Biochemist: The target is a prolyl oligopeptidase family serine peptidase from an uncultured Acetatifactor species, possibly just one domain: MIDFYGLADMTISISEQEGDDIVPPWMLEEVLGVRYSREQAVSASALYQVTSSAPPHMILHGTNDHTVPMEQSVAYYEKLVEQGVRADLIEIERAQHGDDLFCQNQVKDKVIAFMR

The starting design is an 80-residue minibinder: SHYINIGIIREPGLPPEEPNLSPRQIKFFADIISEYLGRPFSSDDFLDLLRSTIARKRRRRKRPTLFENYFQRITIEIPR

This is the structural model for those sequences.
């Protein structure tokens, strides 16, 4: 599994302070008219689906991602390691969410090496 | 089999099957697949793969939550 800047845990309160969040829950309720339960968030979160049977992972995340905080991928990486799954965490310095800074030959070479 | 998962943030108003990726990102993923397979795989081939993956995901779900539509994890199986 190769994971680019995924949202691994939908249960974390997105903002205790302005500007830190993926999407504040109030925005989802106001714009989209949706409320979701903790149980729904857990079932949709890859973090809580990790078992010792999970395949090897490479996780890539930007250190300047203010849409999906890098802590999402750090937590996912730590959970995989805790379960004895081989995991690599690749931090793209200064990259934001879905940033063109991911589009480097060095990053491509790491991904291809992982697949081989 | 290898899988690529991409955390896509969808803008309101985008067509349901339309990916929210830049042309440079599309080429980057296409180049990864092309180099891994050792054969041509264009940006258009990647877009077709991505769109078909999104369409299959939508058909499997009777009613996805609006939250799931805004925060999409798109899992792509690398072709053989």
């Amino acid at each position: 599994m190769i994971d680019f800047y995924g949202l691994a845990d939908m249960t974390i309160s997105i903002s205790e302070q302005e500007g830190d969040d993926i999407v504040p829950p109030w925005m989802l309720e106001e714009v989209l008219g949706v409320r979701y339960s903790r149980e729904q968030a857990v079932s949709a979160s890859a973090l809580y689906q990790v078992t010792s049977s999970a395949p090897p992972h490479m996780i890539l995340h930007g250190t300047n991602d203010h849409t999906v905080p890098m802590e999402q991928s750090v937590a996912y990486y730590e959970k995989l390691v805790e379960q004895g799954v081989r995991a690599d965490l690749i931090e793209i310095e200064r990259a934001q969410h879905g940033d063109d800074l991911f589009c480097q030959n060095q990053v491509k070479d790491k991904v291809i090496a992982f697949m081989r | 089999s290898h899988y690529i998962n991409i955390g896509i943030i969808r803008e309101p108003g985008l067509p349901p099957e339309e990916p929210n990726l830049s042309p440079r990102q599309i080429k980057f993923f296409a180049d990864i697949i092309s180099e891994y397979l050792g054969r041509p795989f264009s940006s258009d081939d990647f877009l077709d793969l991505l769109r078909s993956t999104i369409a299959r995901k939508r058909r499997r779900r009777k009613r996805p939550t609006l939250f799931e539509n805004y925060f999409q994890r798109i899992t792509i199986e690398i072709p053989r």

Where do they meet?

Structural biologist: The binder's first strand pairs with target Ile2 to Phe4. Its first helix lies against the target stretch from Asp100 to Arg116, while binder Phe67 and Phe71 reach the loop around target Leu7. All structures and binding changes here are computed predictions, not measurements.

Biochemist: Are the binder swaps R24Y, Y36I and R73Q likely to hurt the interaction?

Structural biologist: No, predicted binding stays about the same. Tyr24 loses arginine's hydrogen bond to the target Cys103 backbone, and Ile36 trades target Arg116 for Ile112. Gln73 gives up a salt bridge with target Asp3 but bonds to the target Leu7 backbone. Gains and losses may cancel. The starting design remains the parent, the best so far, on which the next step builds.

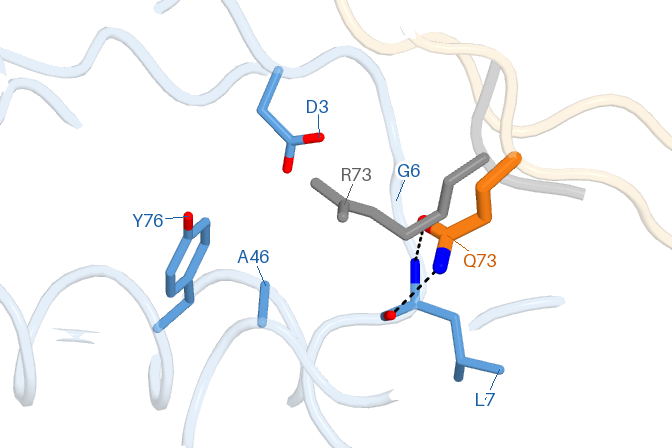
R73Q near target Asp3, Gly6 and Leu7, with the old side chain gray, the new one orange and target residues blue. In every panel, a dashed line is a polar contact in that particular model; the description keeps to bonds found in a majority of the models.

Biochemist: Is the I6L, E35D, L66D variant an improvement over the parent?

Structural biologist: No, it's predicted to be on par, so the parent stays. Leu6 touches target Phe4 instead of Tyr5, and Asp66 meets target Leu32. The shorter Asp35 loses the salt bridge to target Lys108 but also escapes the like charge of target Asp109, perhaps an even trade.

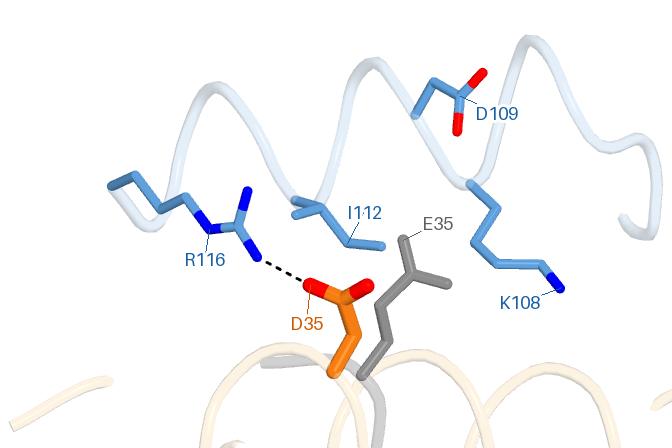
E35D with target Lys108, Asp109, Ile112 and Arg116.

Biochemist: Is binding lower or higher after N5Q, I6M and I32E?

Structural biologist: Far lower in the prediction, and the swaps are dropped. Gln5 preserves the strand pairing, but Met6 loses target Tyr5 and only grazes Phe4. Glu32 still lies against target Lys108 and Val111, putting a charge where a hydrocarbon sat. That may be costly beside valine, though this step doesn't isolate it.

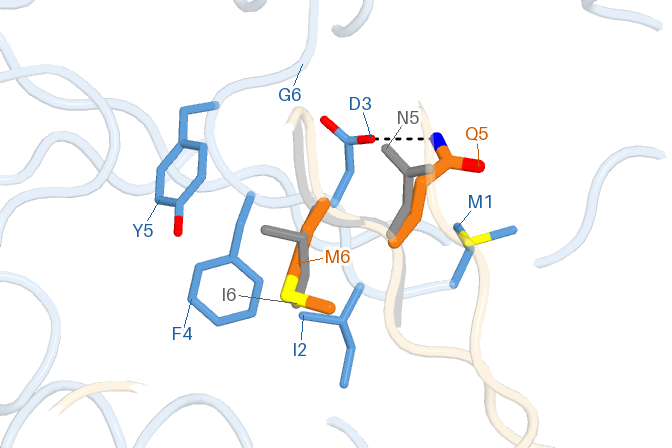
N5Q and I6M along target Met1 to Gly6.

Biochemist: What about R73H alone? Worth it?

Structural biologist: Probably, yes. A gain is predicted, and this becomes the parent. In place of arginine's salt bridge to target Asp3, His73 rests against target Leu7 and hydrogen-bonds to its backbone. Binder Phe71 also gains target His97. A shorter polar side chain may fit this loop better, although Gln73 made a similar bond earlier, among other swaps, without a net gain.

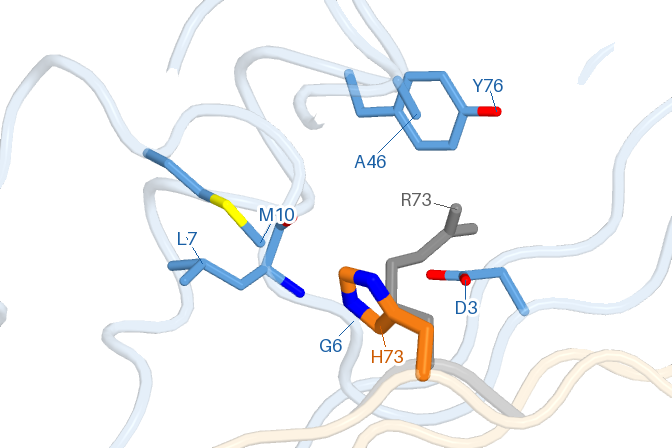
R73H near target Asp3, Gly6 and Leu7.

Biochemist: Would S22H, F28M and F71H weaken the interaction?

Structural biologist: Yes, they likely would, so none is kept. His22 loses serine's hydrogen bond to target Asp100. Met28 holds target Phe4, Phe102 and Cys103 but no longer reaches Val107 or Lys108. His71 retains target Leu7 while losing Val68 and His97. Thinner coverage of these largely nonpolar patches is a plausible cause.

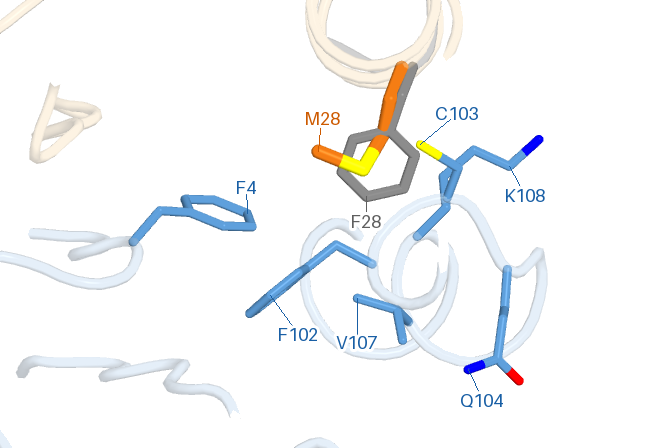
F28M among target Phe4, Phe102, Cys103, Val107 and Lys108.

Biochemist: Does the Y3I, F29L, F71L variant beat the parent?

Structural biologist: No, it's a predicted setback, and we leave it behind. Ile3 and Leu29 keep their predecessors' contacts, but Leu71 loses target His97, and binder Phe28 separates from target Phe4. Each swap replaces an aromatic ring with a smaller side chain, which may loosen the fit.

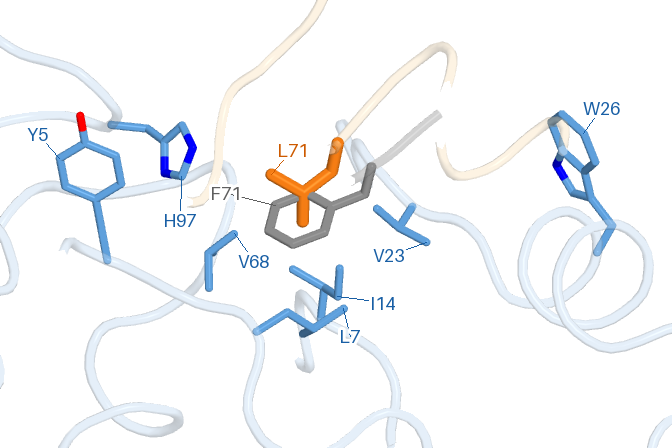
F71L with target Leu7, Val68 and His97.

Biochemist: Which way does binding move with F28W?

Structural biologist: Neither way; the prediction is essentially unchanged, as is the parent. Tryptophan keeps phenylalanine's contacts and adds a hydrogen bond to the target Gln104 backbone, while binder Phe71 loses target His97. The site apparently accepts a larger ring without rewarding it.

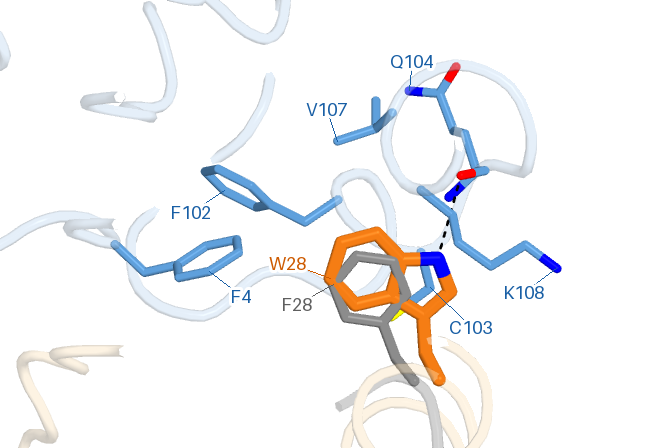
F28W among target Phe4, Phe102, Gln104 and Val107.

Biochemist: Are N5E, I6V and F71W worth making?

Structural biologist: Probably not; binding is predicted to fall, so we discard them. Val6 and Trp71 keep the old contacts and add target Phe4 and Gly6, respectively. Glu5, however, replaces a hydrogen bond to target Asp3 with a neighboring negative charge. Repulsion is a reasonable suspect, though the swaps can't be separated.

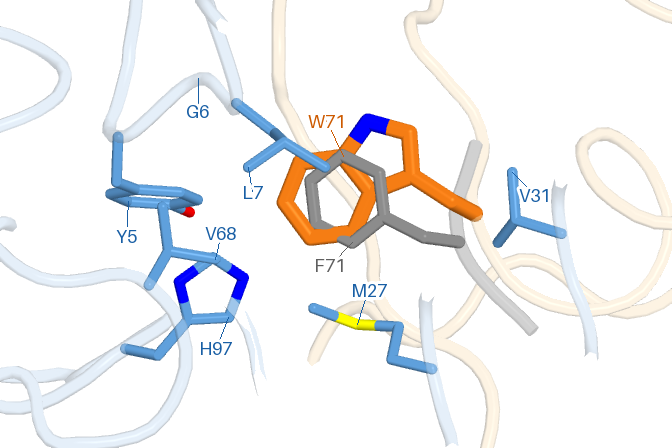
F71W near target Gly6, Leu7, Val68 and His97.

Biochemist: Should we expect G7N, I9K and H73Q to harm binding?

Structural biologist: No, they're predicted to help, and they form the new parent. Asn7 keeps glycine's backbone bonds, adds a hydrogen bond to the target Tyr5 backbone, and nestles against target Tyr5, Gly6 and His97. Lys9 retains target Thr67 but loses His97, and Gln73 preserves the bond to target Leu7. Asn7 may fill space glycine left empty, but the gain belongs to the set.

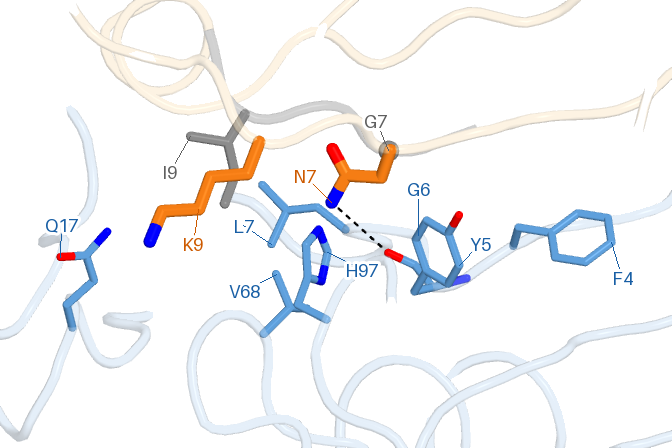
G7N and I9K near target Phe4, Tyr5, Gly6 and His97.

Biochemist: Do E17T, S43D and D48A improve on that parent?

Structural biologist: No, the prediction puts them level, and they aren't adopted. None of these positions holds a lasting contact with the target before or after, which probably explains the indifference.

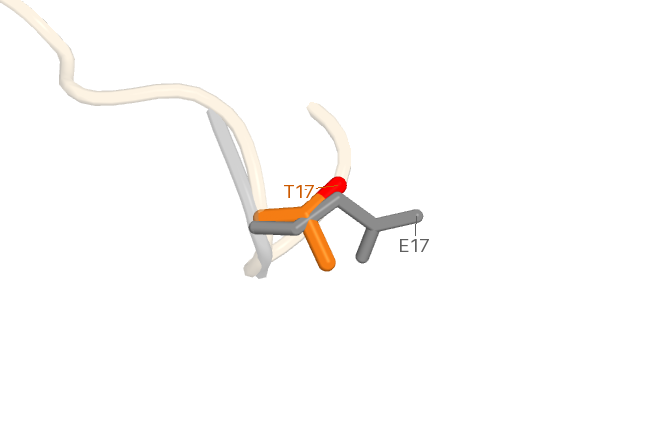
E17T, with no target residue close enough to draw.

Biochemist: Does binding rise or fall with I6D, E35K and F71M?

Structural biologist: It's predicted to fall sharply, and the binder shifts position. Asp6 lets go of target Tyr5. Lys35 reverses the charge that paired with target Lys108, although binder Asp31 picks up that salt bridge. Phe71 has been touching target Ile14, Ile22, Thr67 and Val68, while methionine keeps only Thr67. Several supports seem to give way together, so the parent stands.

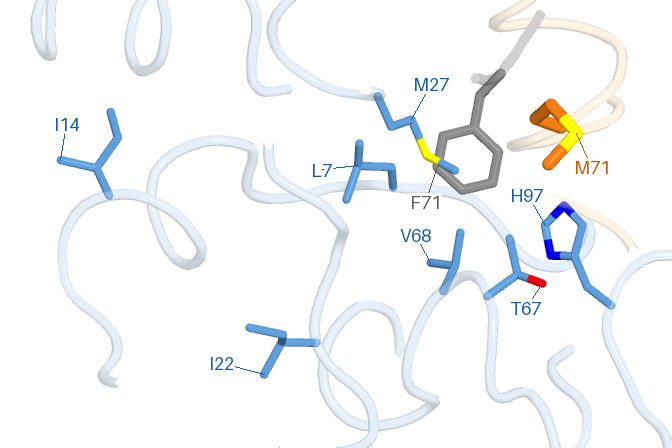
F71M with target Ile14, Ile22, Thr67 and Val68.

Biochemist: Any value in H2F, Y3G and K9Q?

Structural biologist: Probably not; weaker binding is predicted, so they're set aside. Phe2 gains target Ile2 and Phe114 but loses histidine's hydrogen bond to the target Met115 backbone. Gly3 still pairs with the target strand, yet has no side chain to cover target Met1 and may make the binder's strand floppier. Gln9 only brushes target Thr67 and His97.

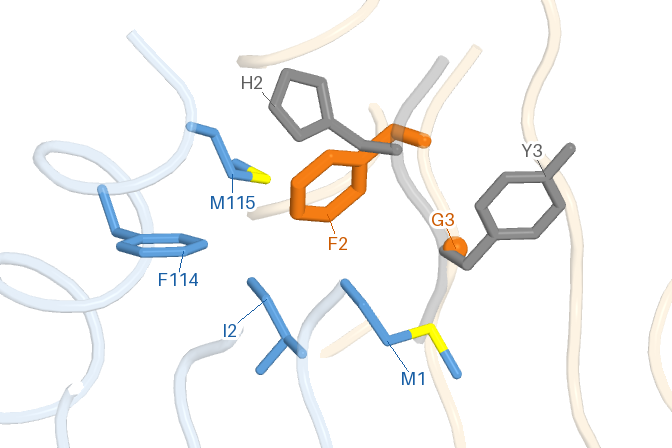
H2F and Y3G with target Met1, Ile2, Phe114 and Met115.

Biochemist: Are K9R, S22P and F28V likely to damage the interaction?

Structural biologist: Yes, predicted binding drops, and we keep the parent. Arg9 gains a hydrogen bond to target Thr67, but Pro22 lacks the hydroxyl that bonded to target Asp100. Val28 touches only target Cys103, apparently too short to fill the pocket phenylalanine occupies.

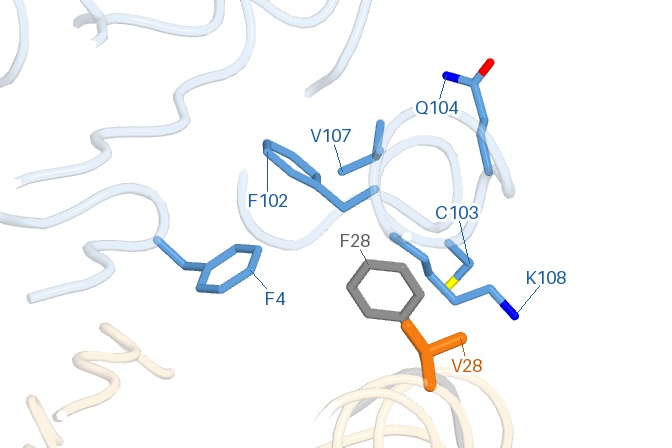
F28V amid target Phe4, Phe102, Cys103 and Val107.

Biochemist: Is the I8P, I32M, I78V variant better than the parent?

Structural biologist: Yes, a predicted improvement, and it takes over as parent. Met32 keeps target Lys108 and Val111 and extends to Ile112, as suits a long, flexible, nonpolar chain. Pro8 lightly touches target Tyr5 and His97, where isoleucine had no stable contact, and may stiffen the binder's loop. Val78 largely withdraws from target Met115. No swap can claim the gain alone.

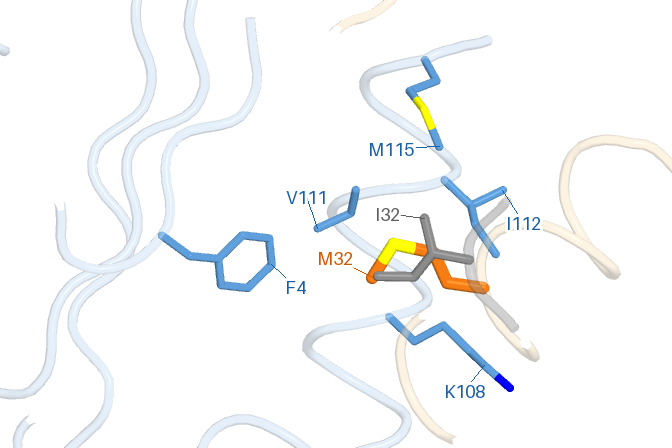
I32M near target Lys108, Val111 and Ile112.

Biochemist: Is binding weaker or stronger after Y3L?

Structural biologist: Neither, according to the prediction, so tyrosine stays. Leucine also covers target Met1 and keeps the backbone bond to target Ile2, suggesting the ring is dispensable here.

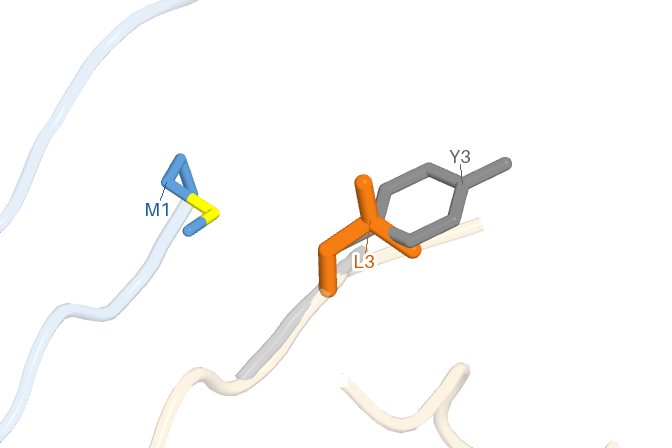
Y3L beside target Met1.

Biochemist: Would H2F, F28I and F67A pay off?

Structural biologist: Probably not; a large loss is predicted, and they're rejected. Phe2 again forfeits the bond to target Met115. Ile28 keeps only target Cys103 and Lys108. Ala67 retains target Met10 but loses Leu7, Ile14 and Ile22. Binder Asn7 also loses its backbone bond to target Phe4. Hollowing out separate hydrophobic patches at once may account for the size of the drop.

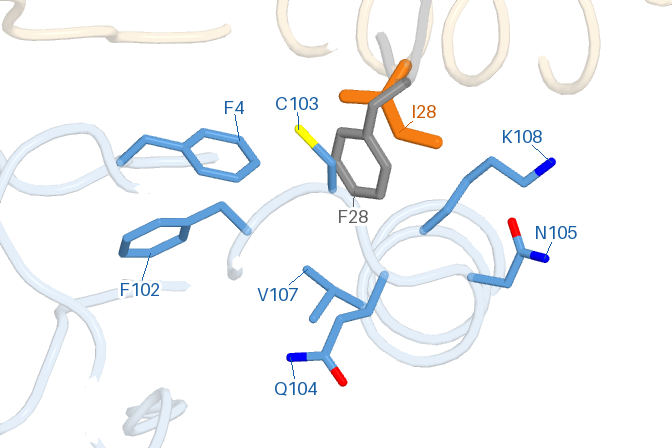
F28I among target Phe4, Phe102, Cys103, Val107 and Lys108.

Biochemist: Is F67M by itself likely to hurt?

Structural biologist: No, predicted binding holds about steady, and the parent is retained. Methionine loses target Ile14 but still reaches Leu7, Met10 and Ile22. Nonpolar bulk seems to matter more here than aromaticity.

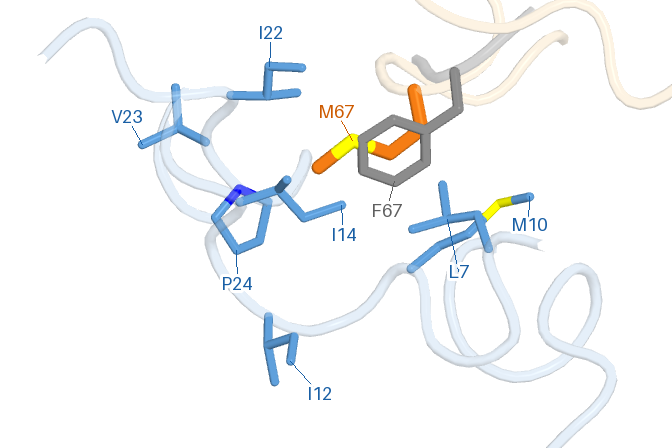
F67M with target Leu7, Met10, Ile14 and Ile22.

Biochemist: Does combining F29Y, F67M and T75H improve on the parent?

Structural biologist: No, it's predicted to be comparable, and isn't carried forward. Tyr29 meets target Phe4 as phenylalanine does. Met67 this time keeps target Ile14 and loses Ile22. His75 makes firmer contact with target Met1 than threonine does, without evident benefit.

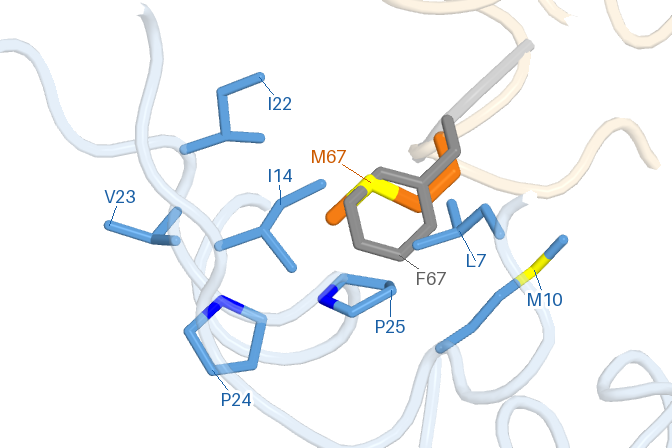
F67M near target Leu7, Met10, Ile14 and Ile22.

Biochemist: Which design comes out best overall?

Structural biologist: The one carrying G7N, I8P, I9K, I32M, R73Q and I78V, with Gln73 reached by way of histidine. It has a confidently modelled interface and is predicted to bind far better than the start: SHYININPKREPGLPPEEPNLSPRQIKFFADMISEYLGRPFSSDDFLDLLRSTIARKRRRRKRPTLFENYFQQITIEVPR

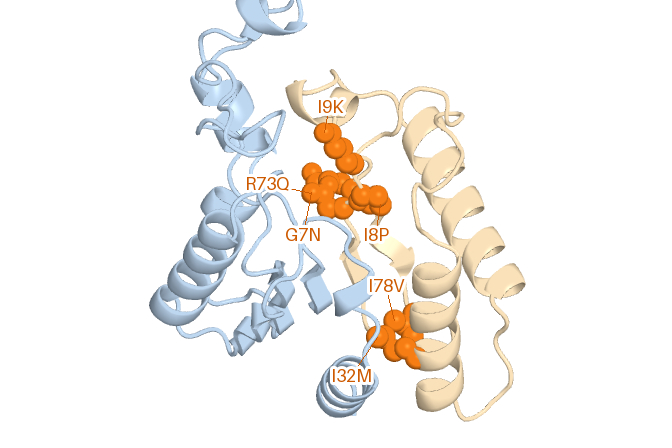
The final complex, with the target pale blue, the binder pale orange and side chains that differ from the start as orange spheres.

Biochemist: So what does this target want from a binder?

Structural biologist: The predictions favor a strand paired with target Ile2 to Phe4, supported by large nonpolar side chains. Binder position 28 does best with phenylalanine or tryptophan against target Phe4, Phe102 and Val107. Position 67 takes phenylalanine or methionine near target Leu7 and Met10, and position 71 favors phenylalanine by target Val68 and His97. At position 3, leucine serves as well as tyrosine.

They also favor Asn7, Pro8 and Lys9 in the binder's loop, Met32 along target Val111 and Ile112, and histidine or glutamine at 73 bonding to the target Leu7 backbone. Of these, only His73 shows its benefit in isolation.

The predictions argue against acidic residues at binder positions 5, 6 and 32, lysine at 35, glycine at 3, smaller side chains at 28 and 71, and alanine at 67. Losing the hydrogen bonds from binder His2 and Ser22 also accompanies weaker predicted binding. All these warnings come from combined swaps, so they apply most firmly to those combinations.